# Reading a nanobody interface, one variant at a time

The target is Group-specific protein from Bacillus, possibly a single domain of it.

Target sequence: MPKKKIEDFLTDSEKEELIENYKCLREARTKREANHFGEVVNHLLNKAKKRIIEDAGIPDENAATIQTKRKALF

Starting nanobody, numbered sequentially like the target: EVQLVESGGGLVQAGGSLRLSCAASGSISDILDVGWYRQAPGKQRVVVASILINGSIEYSNSVKGRFTISRDNAKNTVYLQMNSLKPEDTAVYYCWLFKFPFNDYWGQGTQVTVSS

Co-folded model of the target and the binder:
């Protein structure tokens, strides 16, 4: 079991961005705002997952994230 | 605290199918990401599939088109349907849940072994 957490694959600035955007998501007044904030949170989490794959030495960095942006735009 | 219990692993021949289940209990609010990781012998644990906010779904390239992640919110259960299994899918599969702000929860893992 690896000791590393997903947060270890985010910078301090990215962690702050995740927190702020999730709080904004919970306070969103329109579907458009909620989708925007949710997409930012999803993007940060997928970025961390991509970094986990890269840290594991797997050569195809697109393995986890290619579909995220297209699906997250719904 | 969140508890995750996996089931459904086992031994299967190449080309076969398995369905993994992950039942979640405890403090199940503010979940940002839920899904499956796997750890092959001698390798690091890596993401296989996940469900994110707004229902966005992600798959690793190696499983896309063969695996399907889904959830039943009424049962607090996440599933991984694995079709067209290959020997390289052999791994311990871990259910994973990420709770705001930075809380990772892991199941104990379930072994999947795909024989040629």
């Amino acid at each position: 079991m690896p000791k590393k957490k997903i947060e270890d694959f985010l910078t301090d600035s990215e962690k702050e961005e995740l927190i702020e955007n999730y709080k904004c998501l919970r306070e969103a007044r329109t579907k458009r705002e909620a989708n925007h904030f949710g997409e930012v949170v999803n993007h940060l989490l997928n970025k961390a997952k991509k970094r986990i794959i890269e840290d594991a030495g797997i050569p195809d960095e697109n393995a986890a994230t290619i579909q995220t942006k297209r699906k997250a735009l719904f | 605290e969140v508890q995750l219990v996996e089931s459904g692993g086992g031994l299967v021949q190449a080309g076969g199918s398995l369905r993994l289940s992950c039942a979640a209990s405890g403090s199940i609010s503010d979940i940002l990401d839920v899904g499956w990781y796997r750890q092959a012998p001698g390798k690091q644990r890596v993401v296989v599939a996940s469900i994110l906010i707004n229902g966005s779904i992600e798959y690793s390239n190696s499983v896309k088109g063969r695996f399907t992640i889904s959830r039943d919110n009424a049962k607090n259960t996440v599933y991984l349907q694995m079709n067209s299994l290959k020997p390289e899918d052999t791994a311990v599969y871990y259910c994973w849940l990420f709770k705001f702000p930075f809380n990772d929860y892991w199941g104990q893992g379930t072994q999947v072994t795909v024989s040629s």

All structures and binding changes here are computed predictions, not laboratory measurements.

## The binder's loops and the target's helices

Q: Is there any binding penalty from phenylalanine in place of the binder's Tyr59, together with arginine in place of Phe100?

A: Yes, a large predicted penalty, so the starting design remains the parent, the best design so far. Tyr59 only grazes the target, whereas Phe100 packs against target Leu18, Ile19 and Tyr22. The variant has no reliable pose. A charge on that greasy patch is a plausible cause, but the two replacements are not separated.

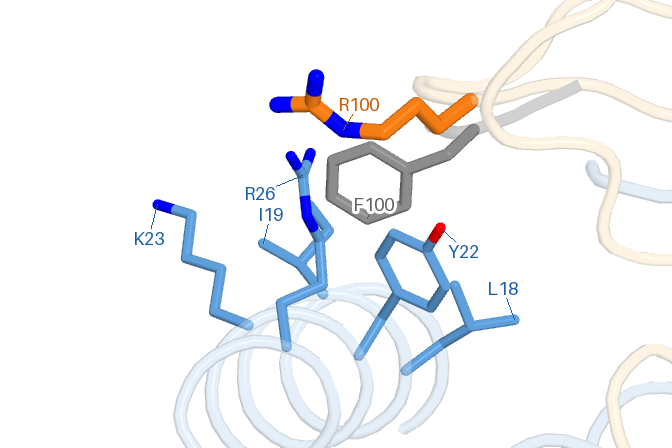
Arginine in place of Phe100, overlaid on the parent's pose near target Leu18, Ile19 and Tyr22, with the old side chain gray, the new one orange and target residues blue. Here and below, any dashes link polar atoms that lie close in one sampled model; a bond that most other predictions lack is treated as absent in the text.

Q: Should the variant with asparagine in place of the binder's Phe102 be considered a downgrade?

A: Yes, a steep predicted downgrade. In the parent, this CDR3 ring lies against target Glu7, Lys15, Leu18 and Ile19. A small polar amide probably cannot cover that surface, and no convincing complex emerges.

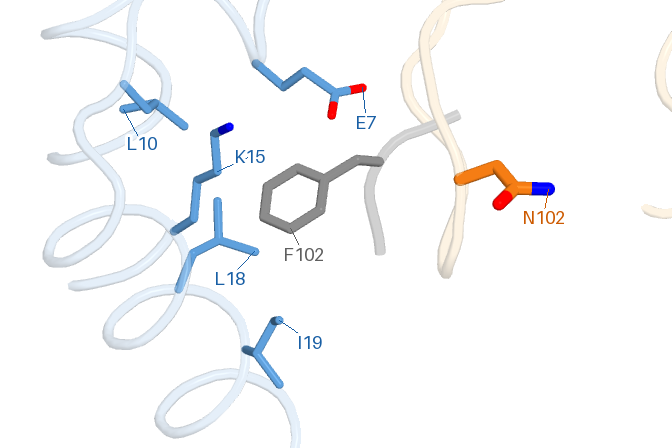
Asparagine in place of Phe102, overlaid on the parent's pose near target Lys15, Leu18 and Ile19.

Q: Is the variant with threonine in place of the binder's Asp30 predicted to bind better?

A: No, far worse. Asp30, in CDR1, forms a salt bridge with target Arg26 and both touches and hydrogen-bonds to target Tyr22. Threonine lacks the negative charge, which may be why its pose is uncertain.

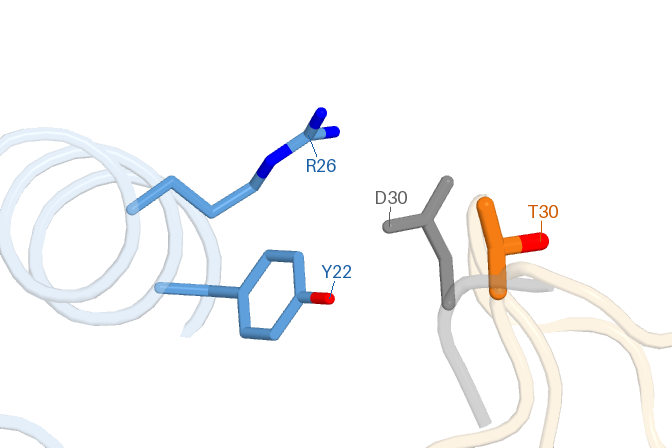
Threonine in place of Asp30, overlaid on the parent's pose beside target Tyr22 and Arg26.

Q: Any binding penalty from lysine in place of the binder's Phe102?

A: Yes, a heavy one is predicted, with no dependable pose. Lysine might seem a partner for target Glu7, but it also brings a positive charge toward target Lys15. Its flexible chain probably covers target Leu18 and Ile19 less well than a ring.

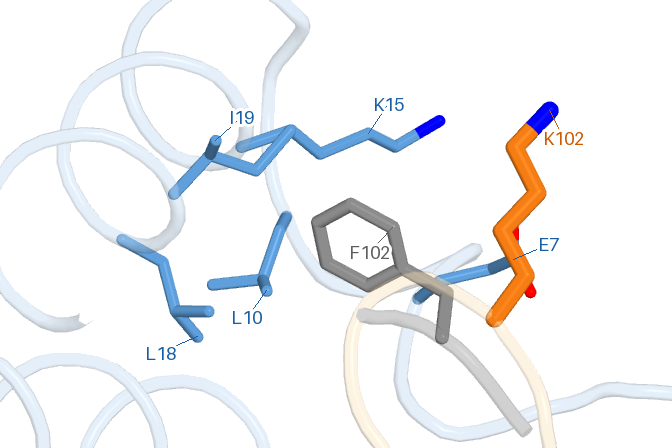
Lysine in place of Phe102, overlaid on the parent's pose near target Glu7, Lys15 and Leu18.

## The interface rim and the CDR3 tip

Q: Does glycine in place of the binder's Tyr59 count as a downgrade?

A: No, it is predicted to be a lateral move, and the parent stays. Tyrosine's faint contact with target Ala63 and Ala64 disappears, while binder Trp106 picks up target Pro2. The ring appears dispensable, which casts more suspicion on Arg100 in the first variant.

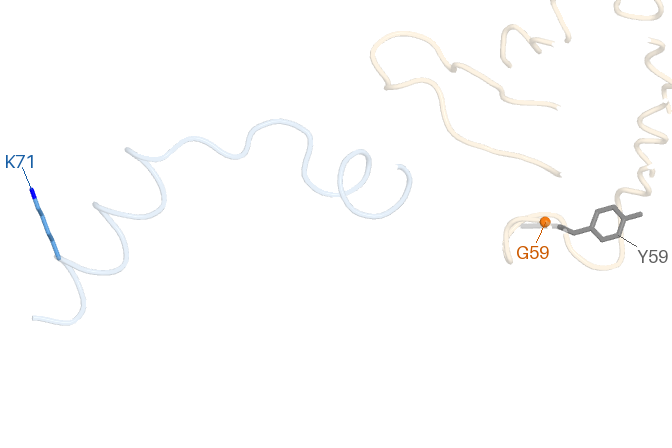
Glycine in place of Tyr59, with target Lys71.

Q: Is tryptophan in place of the binder's Phe102 expected to improve binding?

A: No, the prediction is comparable, so phenylalanine stays. Tryptophan keeps the contacts with target Glu7, Lys15, Leu18 and Ile19 and also reaches Leu10. The site seems to accept a larger ring without rewarding it.

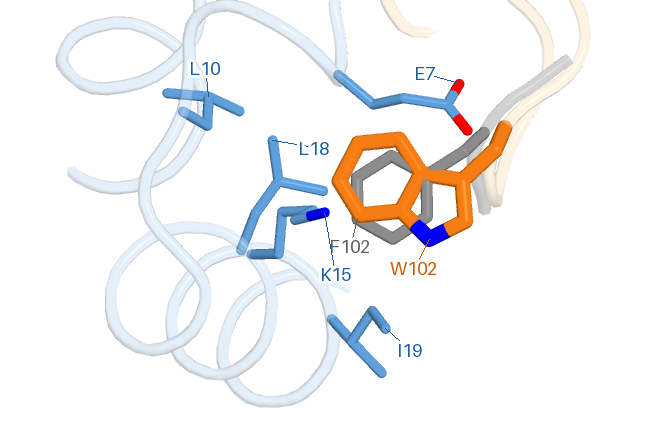
Tryptophan in place of Phe102, among target Leu10, Lys15, Leu18 and Ile19.

Q: Any binding penalty from valine in place of the binder's Phe102?

A: Yes, a large predicted penalty, and no trustworthy pose. Valine is hydrophobic but probably too short to span from target Glu7 to Ile19. Taken together, the replacements here suggest a need for a broad aromatic face.

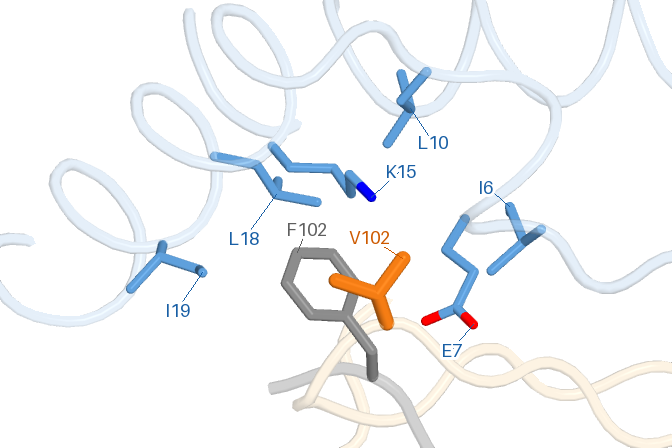
Valine in place of Phe102, near target Glu7, Leu18 and Ile19.

Q: Should glycine in place of the binder's Pro101 be considered a downgrade?

A: Yes, a severe one by prediction, with the pose left unresolved. Proline merely brushes target Leu18 and Ile19, so contacts explain little. Its rigid backbone may hold binder Phe100 and Phe102 in position, where flexible glycine would let them wander.

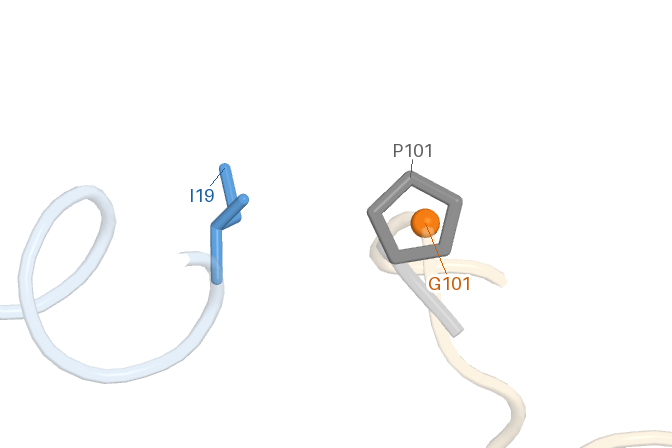
Glycine in place of Pro101, beside target Ile19.

## Around target Lys49 and Tyr22

Q: Is the variant with glutamine in place of the binder's Ser50 the better predicted binder?

A: No, it is predicted worse. Both residues hydrogen-bond to target Lys49, but the pose shifts. Binder Val47 loses target Lys49 and Ile53, and binder Leu52 loses target Leu45, despite new contacts elsewhere. The longer side chain may keep its bond only by displacing its neighbors.

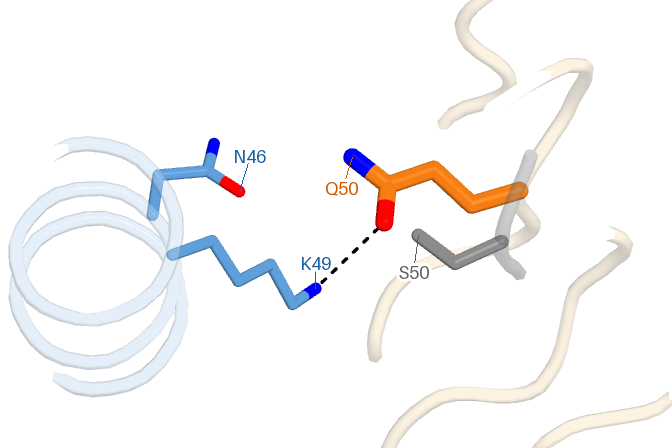
Glutamine in place of Ser50, near target Asn46 and Lys49.

Q: Any binding penalty from leucine in place of the binder's Asp33?

A: None is predicted, and no bonus either, so aspartate stays. The salt bridge to target Lys49 gives way to glancing contacts with target Ile6, Leu45 and Lys49. The pose shifts, and binder Asp104 no longer sits close to the like-charged target Glu7, which may offset the loss.

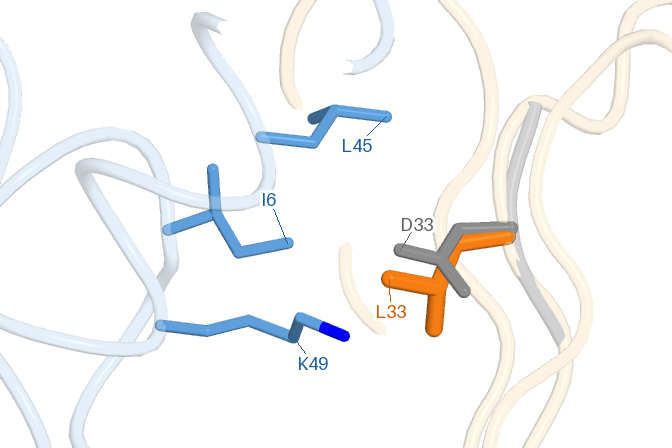
Leucine in place of Asp33, near target Ile6, Leu45 and Lys49.

Q: Is methionine in place of the binder's Asp30 a downgrade from the parent?

A: Yes, a major predicted downgrade, without a credible pose. Methionine can neither pair with target Arg26 nor match aspartate's hydrogen bond to target Tyr22. With threonine also faring poorly, the carboxylate looks important.

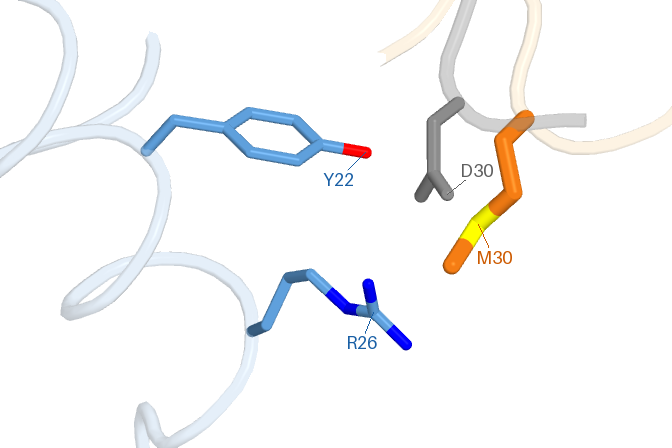
Methionine in place of Asp30, overlaid on the parent's pose beside target Tyr22 and Arg26.

Q: Is valine in place of the binder's Leu32 predicted to bind better?

A: No, about the same, and leucine is retained. Both pack against target Tyr22, with only minor contact changes elsewhere. Either aliphatic side chain seems adequate.

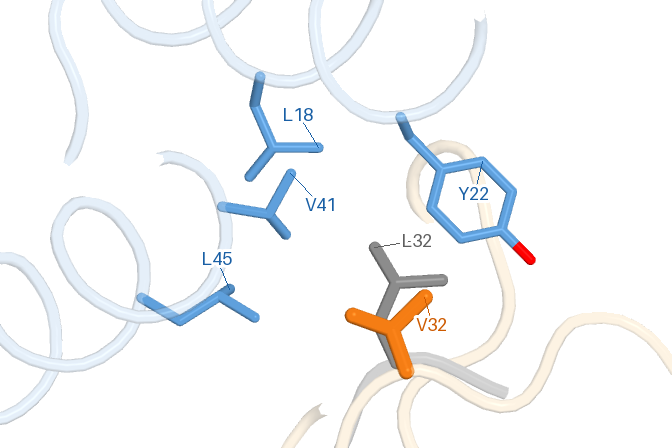
Valine in place of Leu32, near target Tyr22, Val41 and Leu45.

## CDR3 and CDR2 along the helices

Q: Any binding penalty from tyrosine in place of the binder's Phe100?

A: None; it is a predicted bonus, and this variant becomes the parent. The ring gives up target Leu18 but still packs on Ile19 and Tyr22, and a hydrogen bond forms to the Ile19 backbone. As the pose shifts, binder Leu52 also reaches target Asn46. Keeping the ring while adding a hydroxyl plausibly explains the gain.

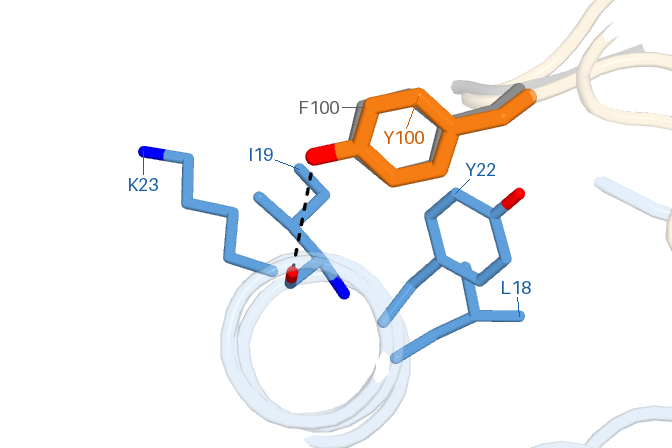
Tyrosine in place of Phe100, beside target Leu18, Ile19 and Tyr22.

Q: Should phenylalanine in place of the binder's Leu52 be considered a downgrade?

A: Yes, a large predicted downgrade. The ring touches target Asn42, Leu45 and Asn46 just as leucine does, but the pose moves. Binder Val46 and Val47 both lose target Ile53, and Val47 also loses target Lys49. The extra bulk may lever the framework away.

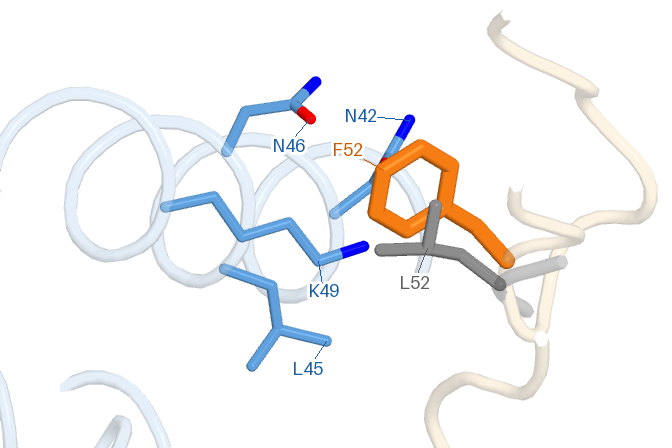
Phenylalanine in place of Leu52, against target Asn42, Leu45 and Asn46.

Q: Is the variant with glutamate in place of the binder's Asp104 predicted to be the better binder?

A: Yes, and it becomes the parent. In the Tyr100 design, aspartate only skims target Lys5 and Ile6. Glutamate packs against both and hydrogen-bonds to the Ile6 backbone, while binder Trp96 gains target Lys49. The extra methylene apparently supplies the missing reach.

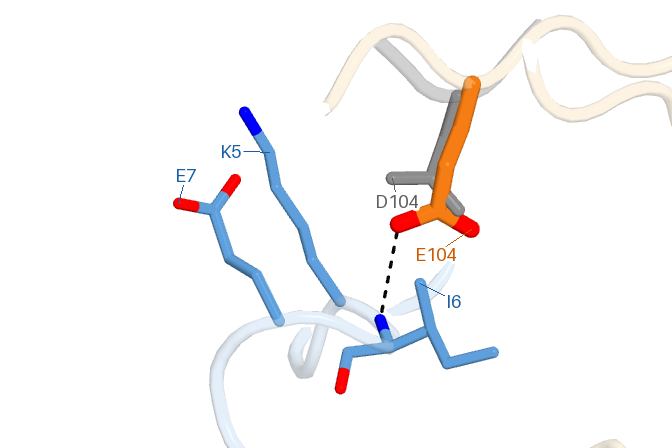
Glutamate in place of Asp104, near target Lys5, Ile6 and Glu7.

Q: Any binding penalty from leucine in place of the binder's Ile57?

A: No penalty and no bonus are predicted, so isoleucine stays. Neither side chain makes a lasting contact with the target, which fits the lack of effect.

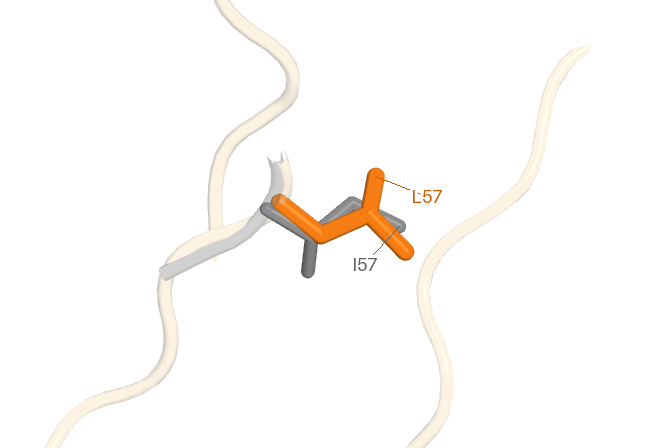
Leucine in place of Ile57, with no target residue close enough to draw.

Q: Is glutamate in place of the binder's Asp33, together with aspartate in place of Leu52, a downgrade?

A: No, a predicted upgrade, and both are carried forward. Glu33 keeps the salt bridge to target Lys49 but drops contact with Leu45. Asp52 lets go of target Leu45 and Asn46, while still touching Asn42 and now hydrogen-bonding to it. Binder Gln44 and Asn54 gain hydrogen bonds to the backbones of target Ala56 and Asn35, respectively. These polar links may outweigh the lost packing, but neither replacement can be credited alone.

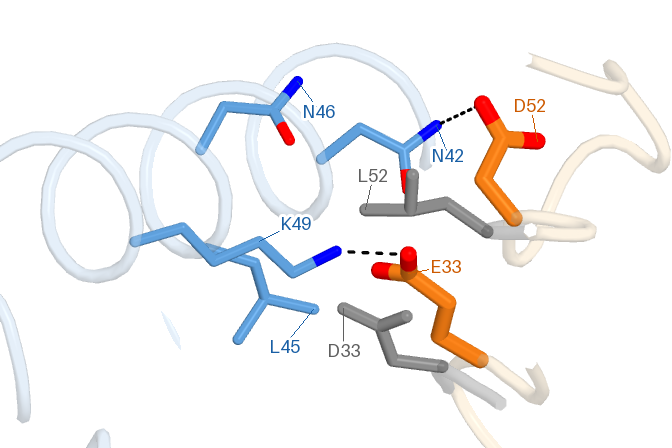
Aspartate in place of Leu52 and glutamate in place of Asp33, near target Asn42, Leu45 and Lys49.

Q: Is histidine in place of the binder's Tyr100 predicted to improve binding?

A: No, it is predicted far worse, and tyrosine stays. Tyrosine rests on target Ile19 and Tyr22, whereas histidine keeps only Tyr22 in a shifted pose. Its smaller, more polar ring is probably a poor cover for Ile19.

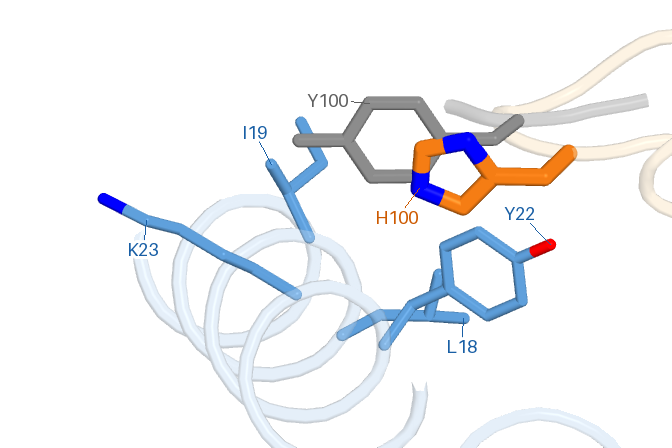
Histidine in place of Tyr100, near target Ile19 and Tyr22.

## What this target wants

The best design carries Glu33, Asp52, Tyr100 and Glu104. It has a confidently modelled interface and is predicted to bind far better than the starting nanobody.

Final sequence: EVQLVESGGGLVQAGGSLRLSCAASGSISDILEVGWYRQAPGKQRVVVASIDINGSIEYSNSVKGRFTISRDNAKNTVYLQMNSLKPEDTAVYYCWLFKYPFNEYWGQGTQVTVSS

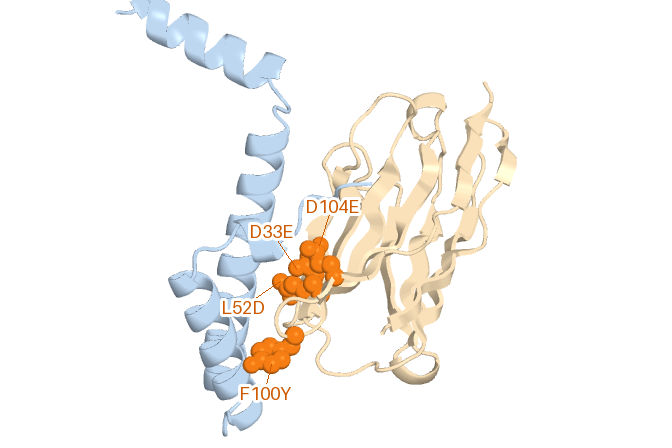
The final complex, with the target pale blue, the binder pale orange and side chains that differ from the start as orange spheres.

The predictions favor large aromatic rings on the target surface around Leu18, Ile19 and Tyr22: tyrosine at binder position 100 and phenylalanine or tryptophan at 102, with proline between them. Tyrosine's hydrogen bond to target Ile19 does not persist in the final model, but its packing does.

Around these rings, they favor acidic binder residues. Asp30 pairs with target Arg26 and Tyr22, and Glu104 reaches the backbone of target Ile6. Glu33 and Asp52, supported only as a pair, meet target Lys49 and Asn42, though a salt bridge from position 33 appears optional.

The predictions argue against small or strongly polar side chains in place of the CDR3 rings, glycine at binder position 101, loss of the charge at 30, and added bulk at 50 or 52. Binder positions 32, 57 and 59 tolerate the single replacements tried, with no predicted gain.